# Shaping a nanobody against FDXACB1

The target is human ferredoxin-fold anticodon-binding domain-containing protein 1 (FDXACB1). The site of interest combines helices, beta strands and a connecting loop, and carries a mix of charged and hydrophobic side chains.

Target sequence used: LYPPCYVHDVSFWIDQKKGFDELEFHTVARAVSQDTIISIQFLSRFQHPKTQQVSLCYRLTYQTCDKALTQQQVASMQSQFRKEIQQHLYVIPR

Starting nanobody: QVQLQESGGGLVQPGGSLRLSCAASGFTFSSYAMYWVRQAPEKGLEWVSTISSSGSTIYYKDSVKGRFTVSRDNAKNTLYLQMNSLKPEDAAQYYCARVTYEYTRTGSTYEVTWTFDYRGQGTQVTVSS

In silico complex, binder last:
């Protein structure tokens, strides 16, 4: 039997002047979680009708094959990931 | 066609320093984030450091923070790893790798996954007391 799988979504507004570097996004995810995030799924793009700001939403799936994760450990990784993308990709969490 | 050539390894005493290089060819080096990874005889492949395509975003494995510095020179298509204060647990074959990802569509959504894309023979770092 496989260990439990945890799913968390992340949404954020991008800086359209700087653009969104998807490779950097994945780099940050790897650095924060090492091998624990096993997939990252793009879910949606939303453009605000008044401000024209663009937000993106991604789904992160956390699981390991060789140790059990707790919900608290995953929540900590998700929190750190949200902080790191804000700092390095100049996004604003939603 | 993608080539990655690691160099700069060697034998050092604990506390010593080495500078590794990775020469890249056959692709647009400046468009790829890069990894340093390592493999010790009794362990699998272990991530060490990541550097973004521009070099502006850098991450390290906790055990090497403060001791290792990754950098890149996109004009010379070269990735570097400066290793200071080397410890016996750092002994390994070191590889550089491209950060790659795969893109799949599931209905109206997309899924992106990533892997290490290493191609070179690596360079050996040996730390002996």
């Amino acid at each position: 039997l496989y260990p439990p799988c945890y799913v968390h979504d992340v949404s954020f507004w991008i800086d359209q002047k700087k653009g969104f570097d998807e490779l950097e996004f994945h780099t940050v995810a790897r650095a924060v979680s090492q091998d624990t995030i096993i997939s990252i799924q793009f879910l949606s793009r939303f453009q605000h009708p008044k401000t024209q700001q663009v937000s993106l939403c991604y789904r992160l799936t956390y699981q390991t094959c060789d140790k059990a994760l707790t919900q608290q450990q995953v929540a900590s990784m998700q929190s750190q990931f949200r902080k790191e993308i804000q700092q390095h990709l100049y996004v604003i969490p939603r | 066609q993608v080539q990655l050539q690691e160099s700069g390894g060697g034998l050092v005493q604990p506390g010593g320093s080495l500078r590794l290089s990775c020469a890249a060819s056959g692709f647009t080096f400046s468009s790829y984030a890069m990894y340093w990874v390592r493999q010790a005889p009794e362990k699998g492949l272990e991530w060490v450091s990541t550097i973004s395509s521009s070099g502006s975003t850098i991450y390290y494995k906790d055990s090497v923070k403060g001791r290792f510095t990754v950098s890149r020179d996109n004009a010379k298509n070269t990735l570097y790893l400066q290793m200071n204060s080397l410890k016996p647990e750092d002994a390994a074959q070191y590889y550089c790798a491209r950060v790659t990802y795969e893109y799949t569509r599931t209905g109206s959504t997309y899924e992106v996954t990533w892997t290490f894309d290493y191609r070179g023979q690596g360079t050996q770092v040996t730390v002996s007391s």

All structures and binding effects here are computed, and only experiments could confirm them.

The starting nanobody has no reliable predicted position on the target. Each variant is built from the best design so far, called the working design, and compared with it. Residues belong to the nanobody unless marked as the target's, and CDR1, CDR2 and CDR3 are its three binding loops.

## The binding loops, the helices and the strand edge

Suppose only variants predicted to bind better are worth keeping. Does Thr57→Ile with Val112→Ala qualify?

Result: It qualifies; predicted binding rises sharply, and this becomes the working design.

The nanobody now settles into a definite position. In CDR2, Ile57 rests against target Glu24, Val28 and His88, offering these helical residues more hydrocarbon surface than threonine could. In CDR3, Ala112 forms a backbone-to-backbone hydrogen bond with target Ile40. Its small side chain may let the two chains approach, though neither substitution can be credited alone.

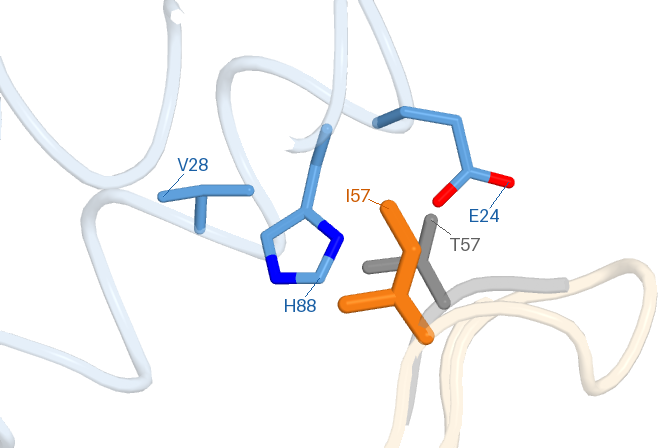
Thr57→Ile beside target Glu24, Val28 and His88, with the old side chain gray, the new one orange and target residues blue. The close-ups each come from a single predicted structure, whose polar contacts are dashed; the text counts only contacts that most of the models share.

What is the net effect on predicted binding of Ile57→Thr with Tyr110→Arg?

Result: A large predicted loss, so the working design stays.

Tyr110 in CDR3 lies against target Glu22 and Phe42, hydrogen bonding to the first and pairing backbones with the second. With both this ring and the helix-facing Ile57 replaced, the nanobody can no longer be placed reliably.

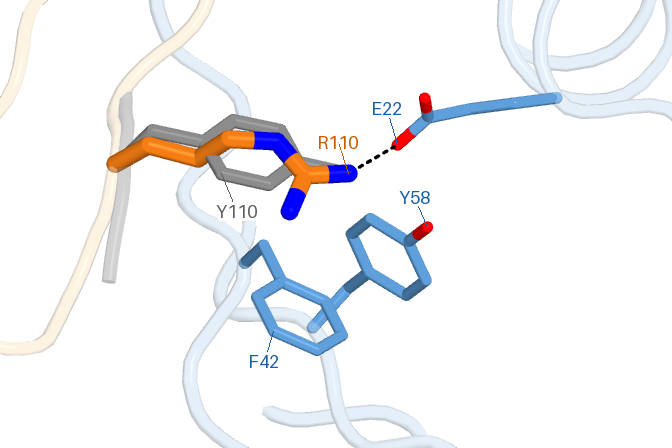
Tyr110→Arg with target Glu22, Phe42 and Tyr58.

Consider Ser31→Ile in CDR1. Does it raise, lower or preserve modelled binding?

Result: It lowers modelled binding, and serine stays.

Ser31 only grazes target Leu23, yet isoleucine here leaves the complex uncertain. So faint a contact does not explain the loss; the bulkier side chain may disturb the loop.

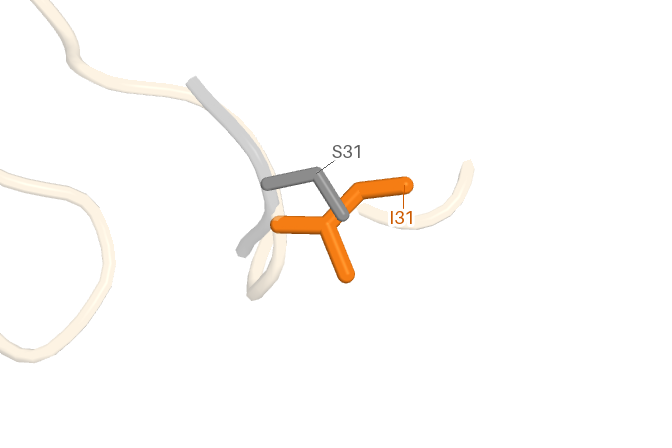
Ser31→Ile, with no target residue near enough to draw.

Does the combination of Ser53→Lys, Thr109→Val and Tyr110→Arg earn a place?

Result: It doesn't; predicted binding goes down.

In the working design, Ser53 in CDR2 brushes target Glu24, Thr109 in CDR3 leans on target Leu43, and Tyr110 holds target Glu22 and Phe42. Two new positive charges near glutamates might look attractive, but no dependable binding geometry emerges, and the three effects cannot be separated.

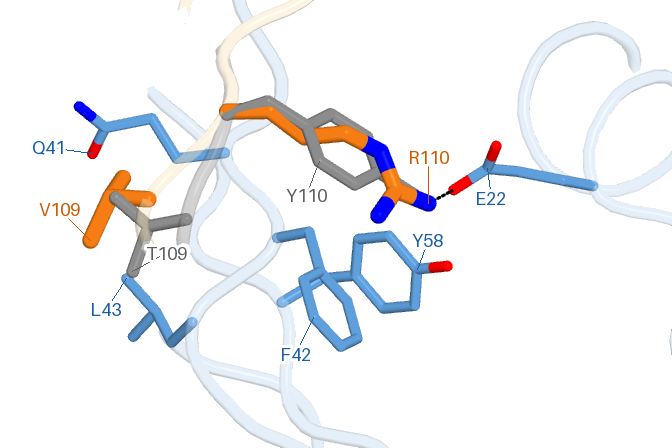
Tyr110→Arg and Thr109→Val with target Glu22, Gln41, Phe42, Leu43 and Tyr58.

What is the net effect of Ser52→Asn in CDR2 together with Glu111→Thr in CDR3?

Result: A large gain in computed binding. Both join the working design.

Ser52 sits against target Thr27, whereas the longer Asn52 meets target Glu24 and hydrogen bonds to it, a natural pairing of amide and carboxylate. Thr111 gives up the glutamate's hydrogen bond to target Ser39 but stays against target Gln41. Threonine favors extended backbones, which may suit a segment lying along a strand.

Elsewhere, Trp47 gains contact with target Ala31, and Tyr59 with target Val28 and Val32, while Ile57 leaves target Glu24 and Trp114 leaves target Ala29. The benefit may partly reflect this wider adjustment.

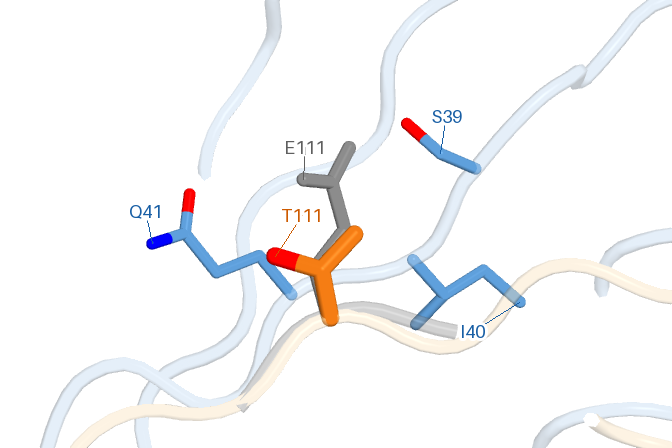
Glu111→Thr with target Ser39, Ile40 and Gln41.

## Along CDR3 and across to CDR2

Take Ile57→Thr, Val99→Asp, Glu102→Thr and Thr109→Val together. Does predicted binding rise, fall or hold?

Result: Predicted binding falls steeply, and none is kept.

Before the change, Ile57 touches target His88, Thr109 touches target Leu43, Val99 skims target Arg30, and Glu102 has no consistent partner. Afterwards there is no trustworthy complex to inspect. Making two hydrophobic positions polar could contribute, but no single cause is isolated.

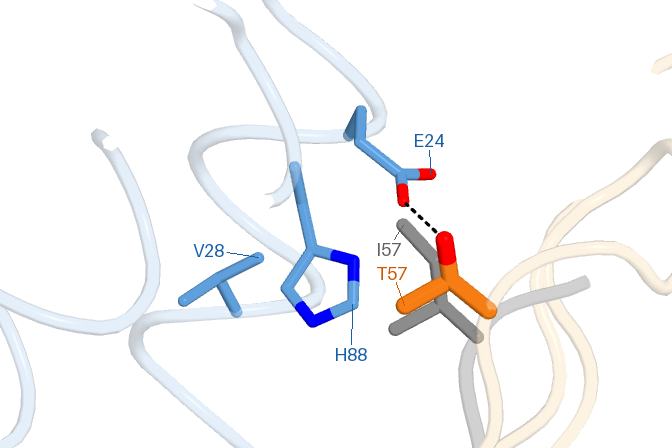
Ile57→Thr with target Glu24, Val28 and His88.

Does Ser108→Phe in CDR3 qualify as an improvement?

Result: It doesn't; modelled binding is about flat, so serine stays.

Like serine, phenylalanine only brushes target Phe42, so the extra ring finds little to do. New hydrogen bonds link Asp62 to target Gln34 and Thr109 to target Gln41. Against that, Trp47, Asn52 and Tyr59 lose some helix packing, and Lys61 approaches the similarly charged target Lys67. These shifts may cancel out.

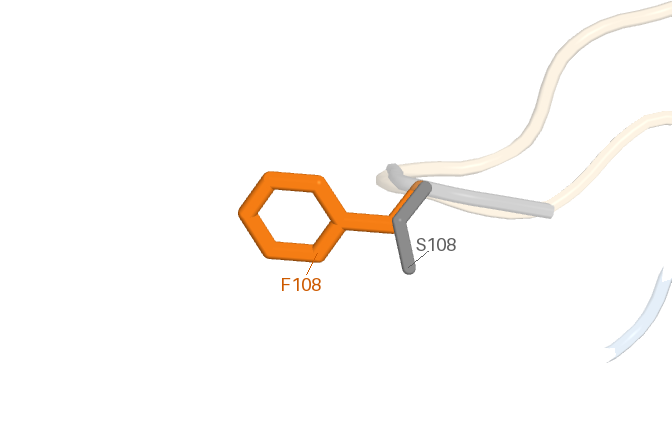
Ser108→Phe, with no target residue within drawing range.

What is the net effect of Ile57→Thr, Tyr110→Arg and Ala112→Val?

Result: A large loss in expected binding; the working design stands.

These substitutions alter the contact with target His88 and the residues that pair backbones with target Phe42 and Ile40. The nanobody's placement becomes uncertain, plausibly because its helix and strand contacts are disturbed together.

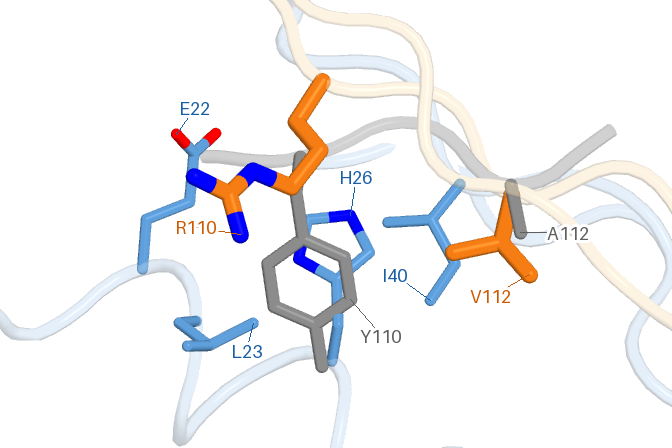
Tyr110→Arg and Ala112→Val, with the old binder overlaid on the new pose, near target Glu22, Leu23, His26 and Ile40.

Consider Thr109→Val with Tyr110→Arg. Does the pair raise, lower or preserve predicted binding?

Result: It lowers predicted binding greatly and is dropped.

Locally, things look reasonable. Val109 keeps the contact with target Leu43 and adds target Gln41. Arg110 retains the backbone bond and packing with target Phe42, and swaps tyrosine's contacts with target Glu22 for a salt bridge. Tyr103 and Thr111 even gain hydrogen bonds.

Farther away, however, Tyr35 loses its hydrogen bond to target Arg30, Tyr101 stops packing against that arginine, and Tyr59 loses its hydrogen bond to target His88. Those losses may outweigh the local gains.

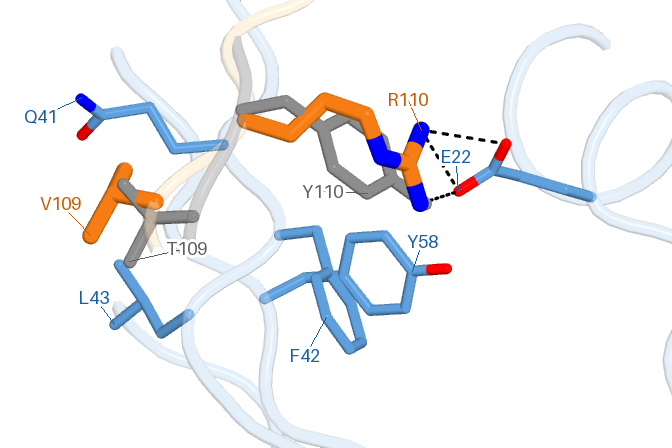
Tyr110→Arg and Thr109→Val beside target Glu22, Gln41, Phe42, Leu43 and Tyr58.

Does Ile57→Thr with Asp117→Gln make the cut?

Result: It doesn't; computed binding probably goes down.

Position 117 in CDR3 has no lasting target contact with either side chain. Thr57 still meets target His88, so the contacts offer no clear explanation, though a smaller, more polar side chain may cover the histidine less well.

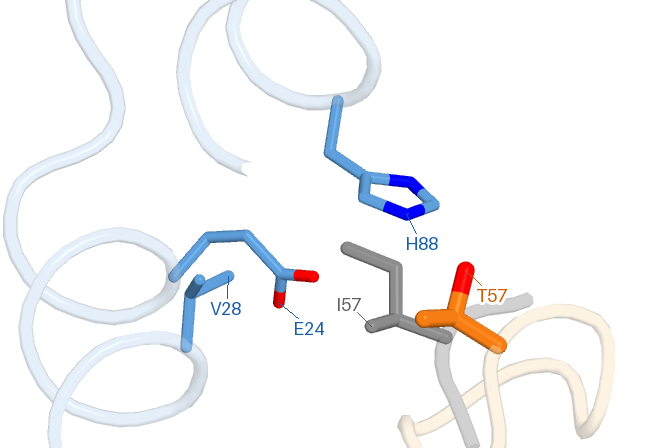
Ile57→Thr near target Glu24, Val28 and His88.

## Around target Arg30 and the neighboring strand

What is the net effect of Lys61→Ala in the framework with Phe116→Tyr in CDR3?

Result: A net gain in predicted binding, and both enter the working design.

Phe116 only skims target Arg30 and Asp35. Tyr116, with its added hydroxyl, hydrogen bonds to both and rests against the aspartate. Position 61 remains in marginal contact with target Gln34. Tyrosine is the likelier contributor, although it is not tested alone.

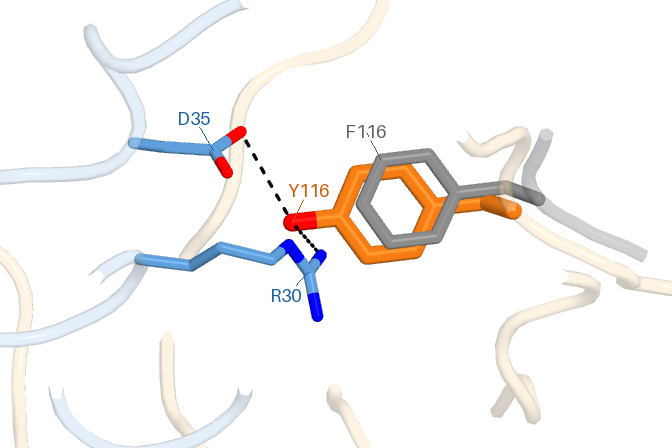
Phe116→Tyr with target Arg30 and Asp35.

Consider Trp114→Thr with Tyr116→Arg. Is modelled binding raised, lowered or preserved?

Result: Modelled binding is much lower, so both aromatic residues stay.

Trp114 spreads across target Arg30, Ile37, Ile38, Ser39 and Ile40, a surface threonine is too small to cover. Arg116 replaces the hydrogen-bonding tyrosine with a positive charge that target Arg30 could repel. Either change may explain why no convincing complex forms.

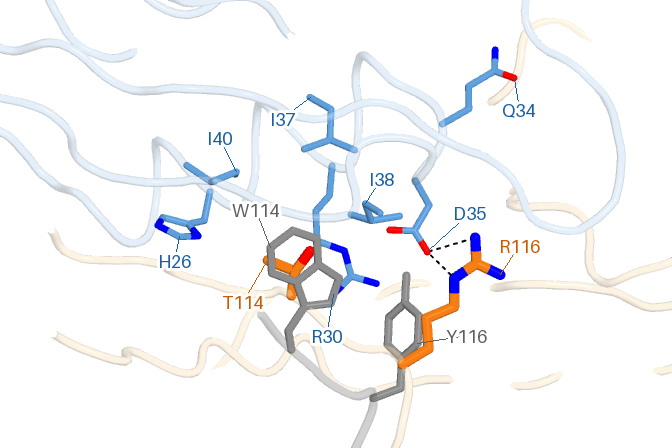
Trp114→Thr and Tyr116→Arg with target His26, Arg30, Gln34, Asp35, Ile37, Ile38 and Ile40.

Does Val99→Asp with Tyr110→Arg qualify?

Result: It doesn't; predicted binding is roughly level, and neither is kept.

Asp99 trades valine's packing against target Arg30 for a salt bridge. Arg110 forms another with target Glu22 and keeps hold of target Phe42, while Tyr116 loses its packing against target Asp35. Charged groups must shed water to pair up, which may offset their attraction. Arg110 is evidently tolerated in this setting.

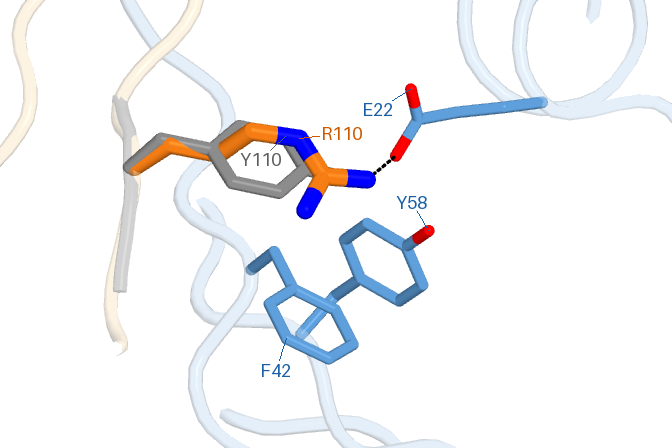
Tyr110→Arg beside target Glu22, Phe42 and Tyr58.

What is the net effect of Thr115→Ser in CDR3?

Result: Essentially none on computed binding, so threonine stays.

Although it sits between Trp114 and Tyr116, position 115 makes no persistent target contact either way. Removing a methyl group appears to matter little.

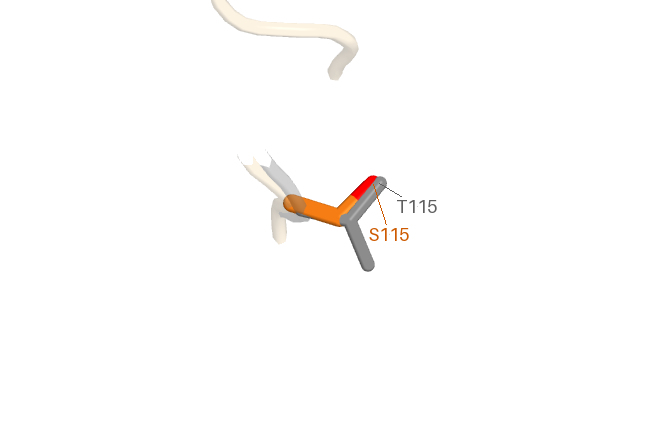
Thr115→Ser, with no target residue close enough to show.

Consider Ile57→Thr with Tyr110→Arg in the present working design. Does predicted binding rise, fall or hold?

Result: Predicted binding falls sharply, and the working design is unchanged.

Replacing the isoleucine against target His88 and the tyrosine against target Glu22 and Phe42 again leaves the nanobody without a settled position. The substitutions gained since this pair was first tried do not compensate.

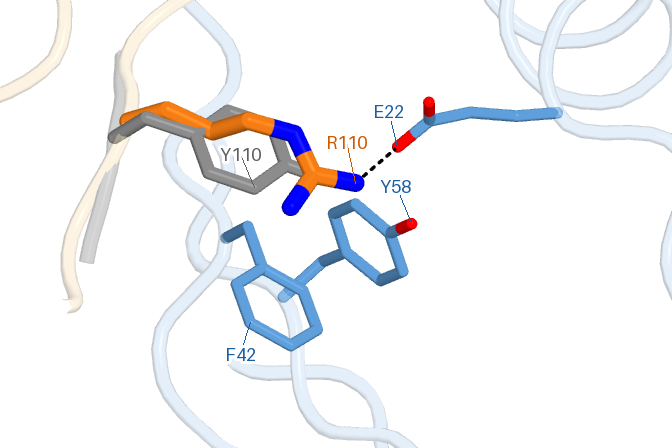
Tyr110→Arg near target Glu22, Phe42 and Tyr58.

## The whole interface

The best design carries Ser52→Asn, Thr57→Ile, Lys61→Ala, Glu111→Thr, Val112→Ala and Phe116→Tyr. It has a confidently modelled interface and is predicted to bind far better than the start.

Final nanobody: QVQLQESGGGLVQPGGSLRLSCAASGFTFSSYAMYWVRQAPEKGLEWVSTINSSGSIIYYADSVKGRFTVSRDNAKNTLYLQMNSLKPEDAAQYYCARVTYEYTRTGSTYTATWTYDYRGQGTQVTVSS

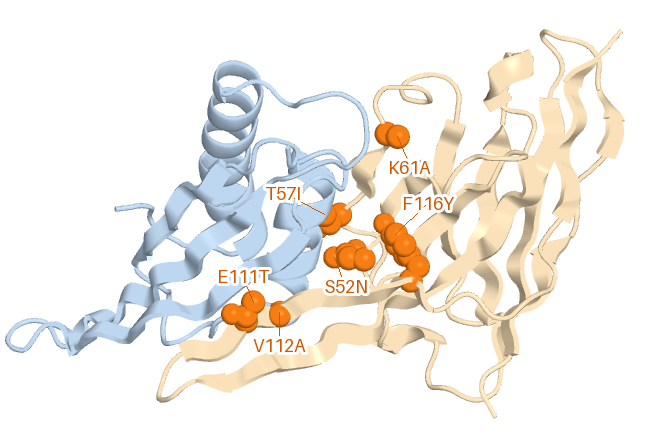
The final complex, with the target pale blue, the nanobody pale orange and side chains that differ from the start as orange spheres.

The predictions favor a CDR3 that runs along the target's strand, pairing backbones with target Ile40 and Phe42. The preferred segment has tyrosine at 110, threonine at 111, a small alanine at 112 and a broad tryptophan at 114. Around target Arg30, they favor rings that can also hydrogen bond: Tyr35, Tyr101 and Tyr116, the last also reaching target Asp35. On the helices, they favor an amide at 52 for target Glu24, hydrophobic isoleucine at 57 for target His88, and aromatic packing from Trp47 and Tyr59.

Most of these preferences come from grouped substitutions. With that caution, the predictions argue against isoleucine at 31, threonine at 57, and removing the rings at 114 and 116 together. They also give no reason to trade packing for salt bridges at 99 or 110, where variants with charged replacements at best break even.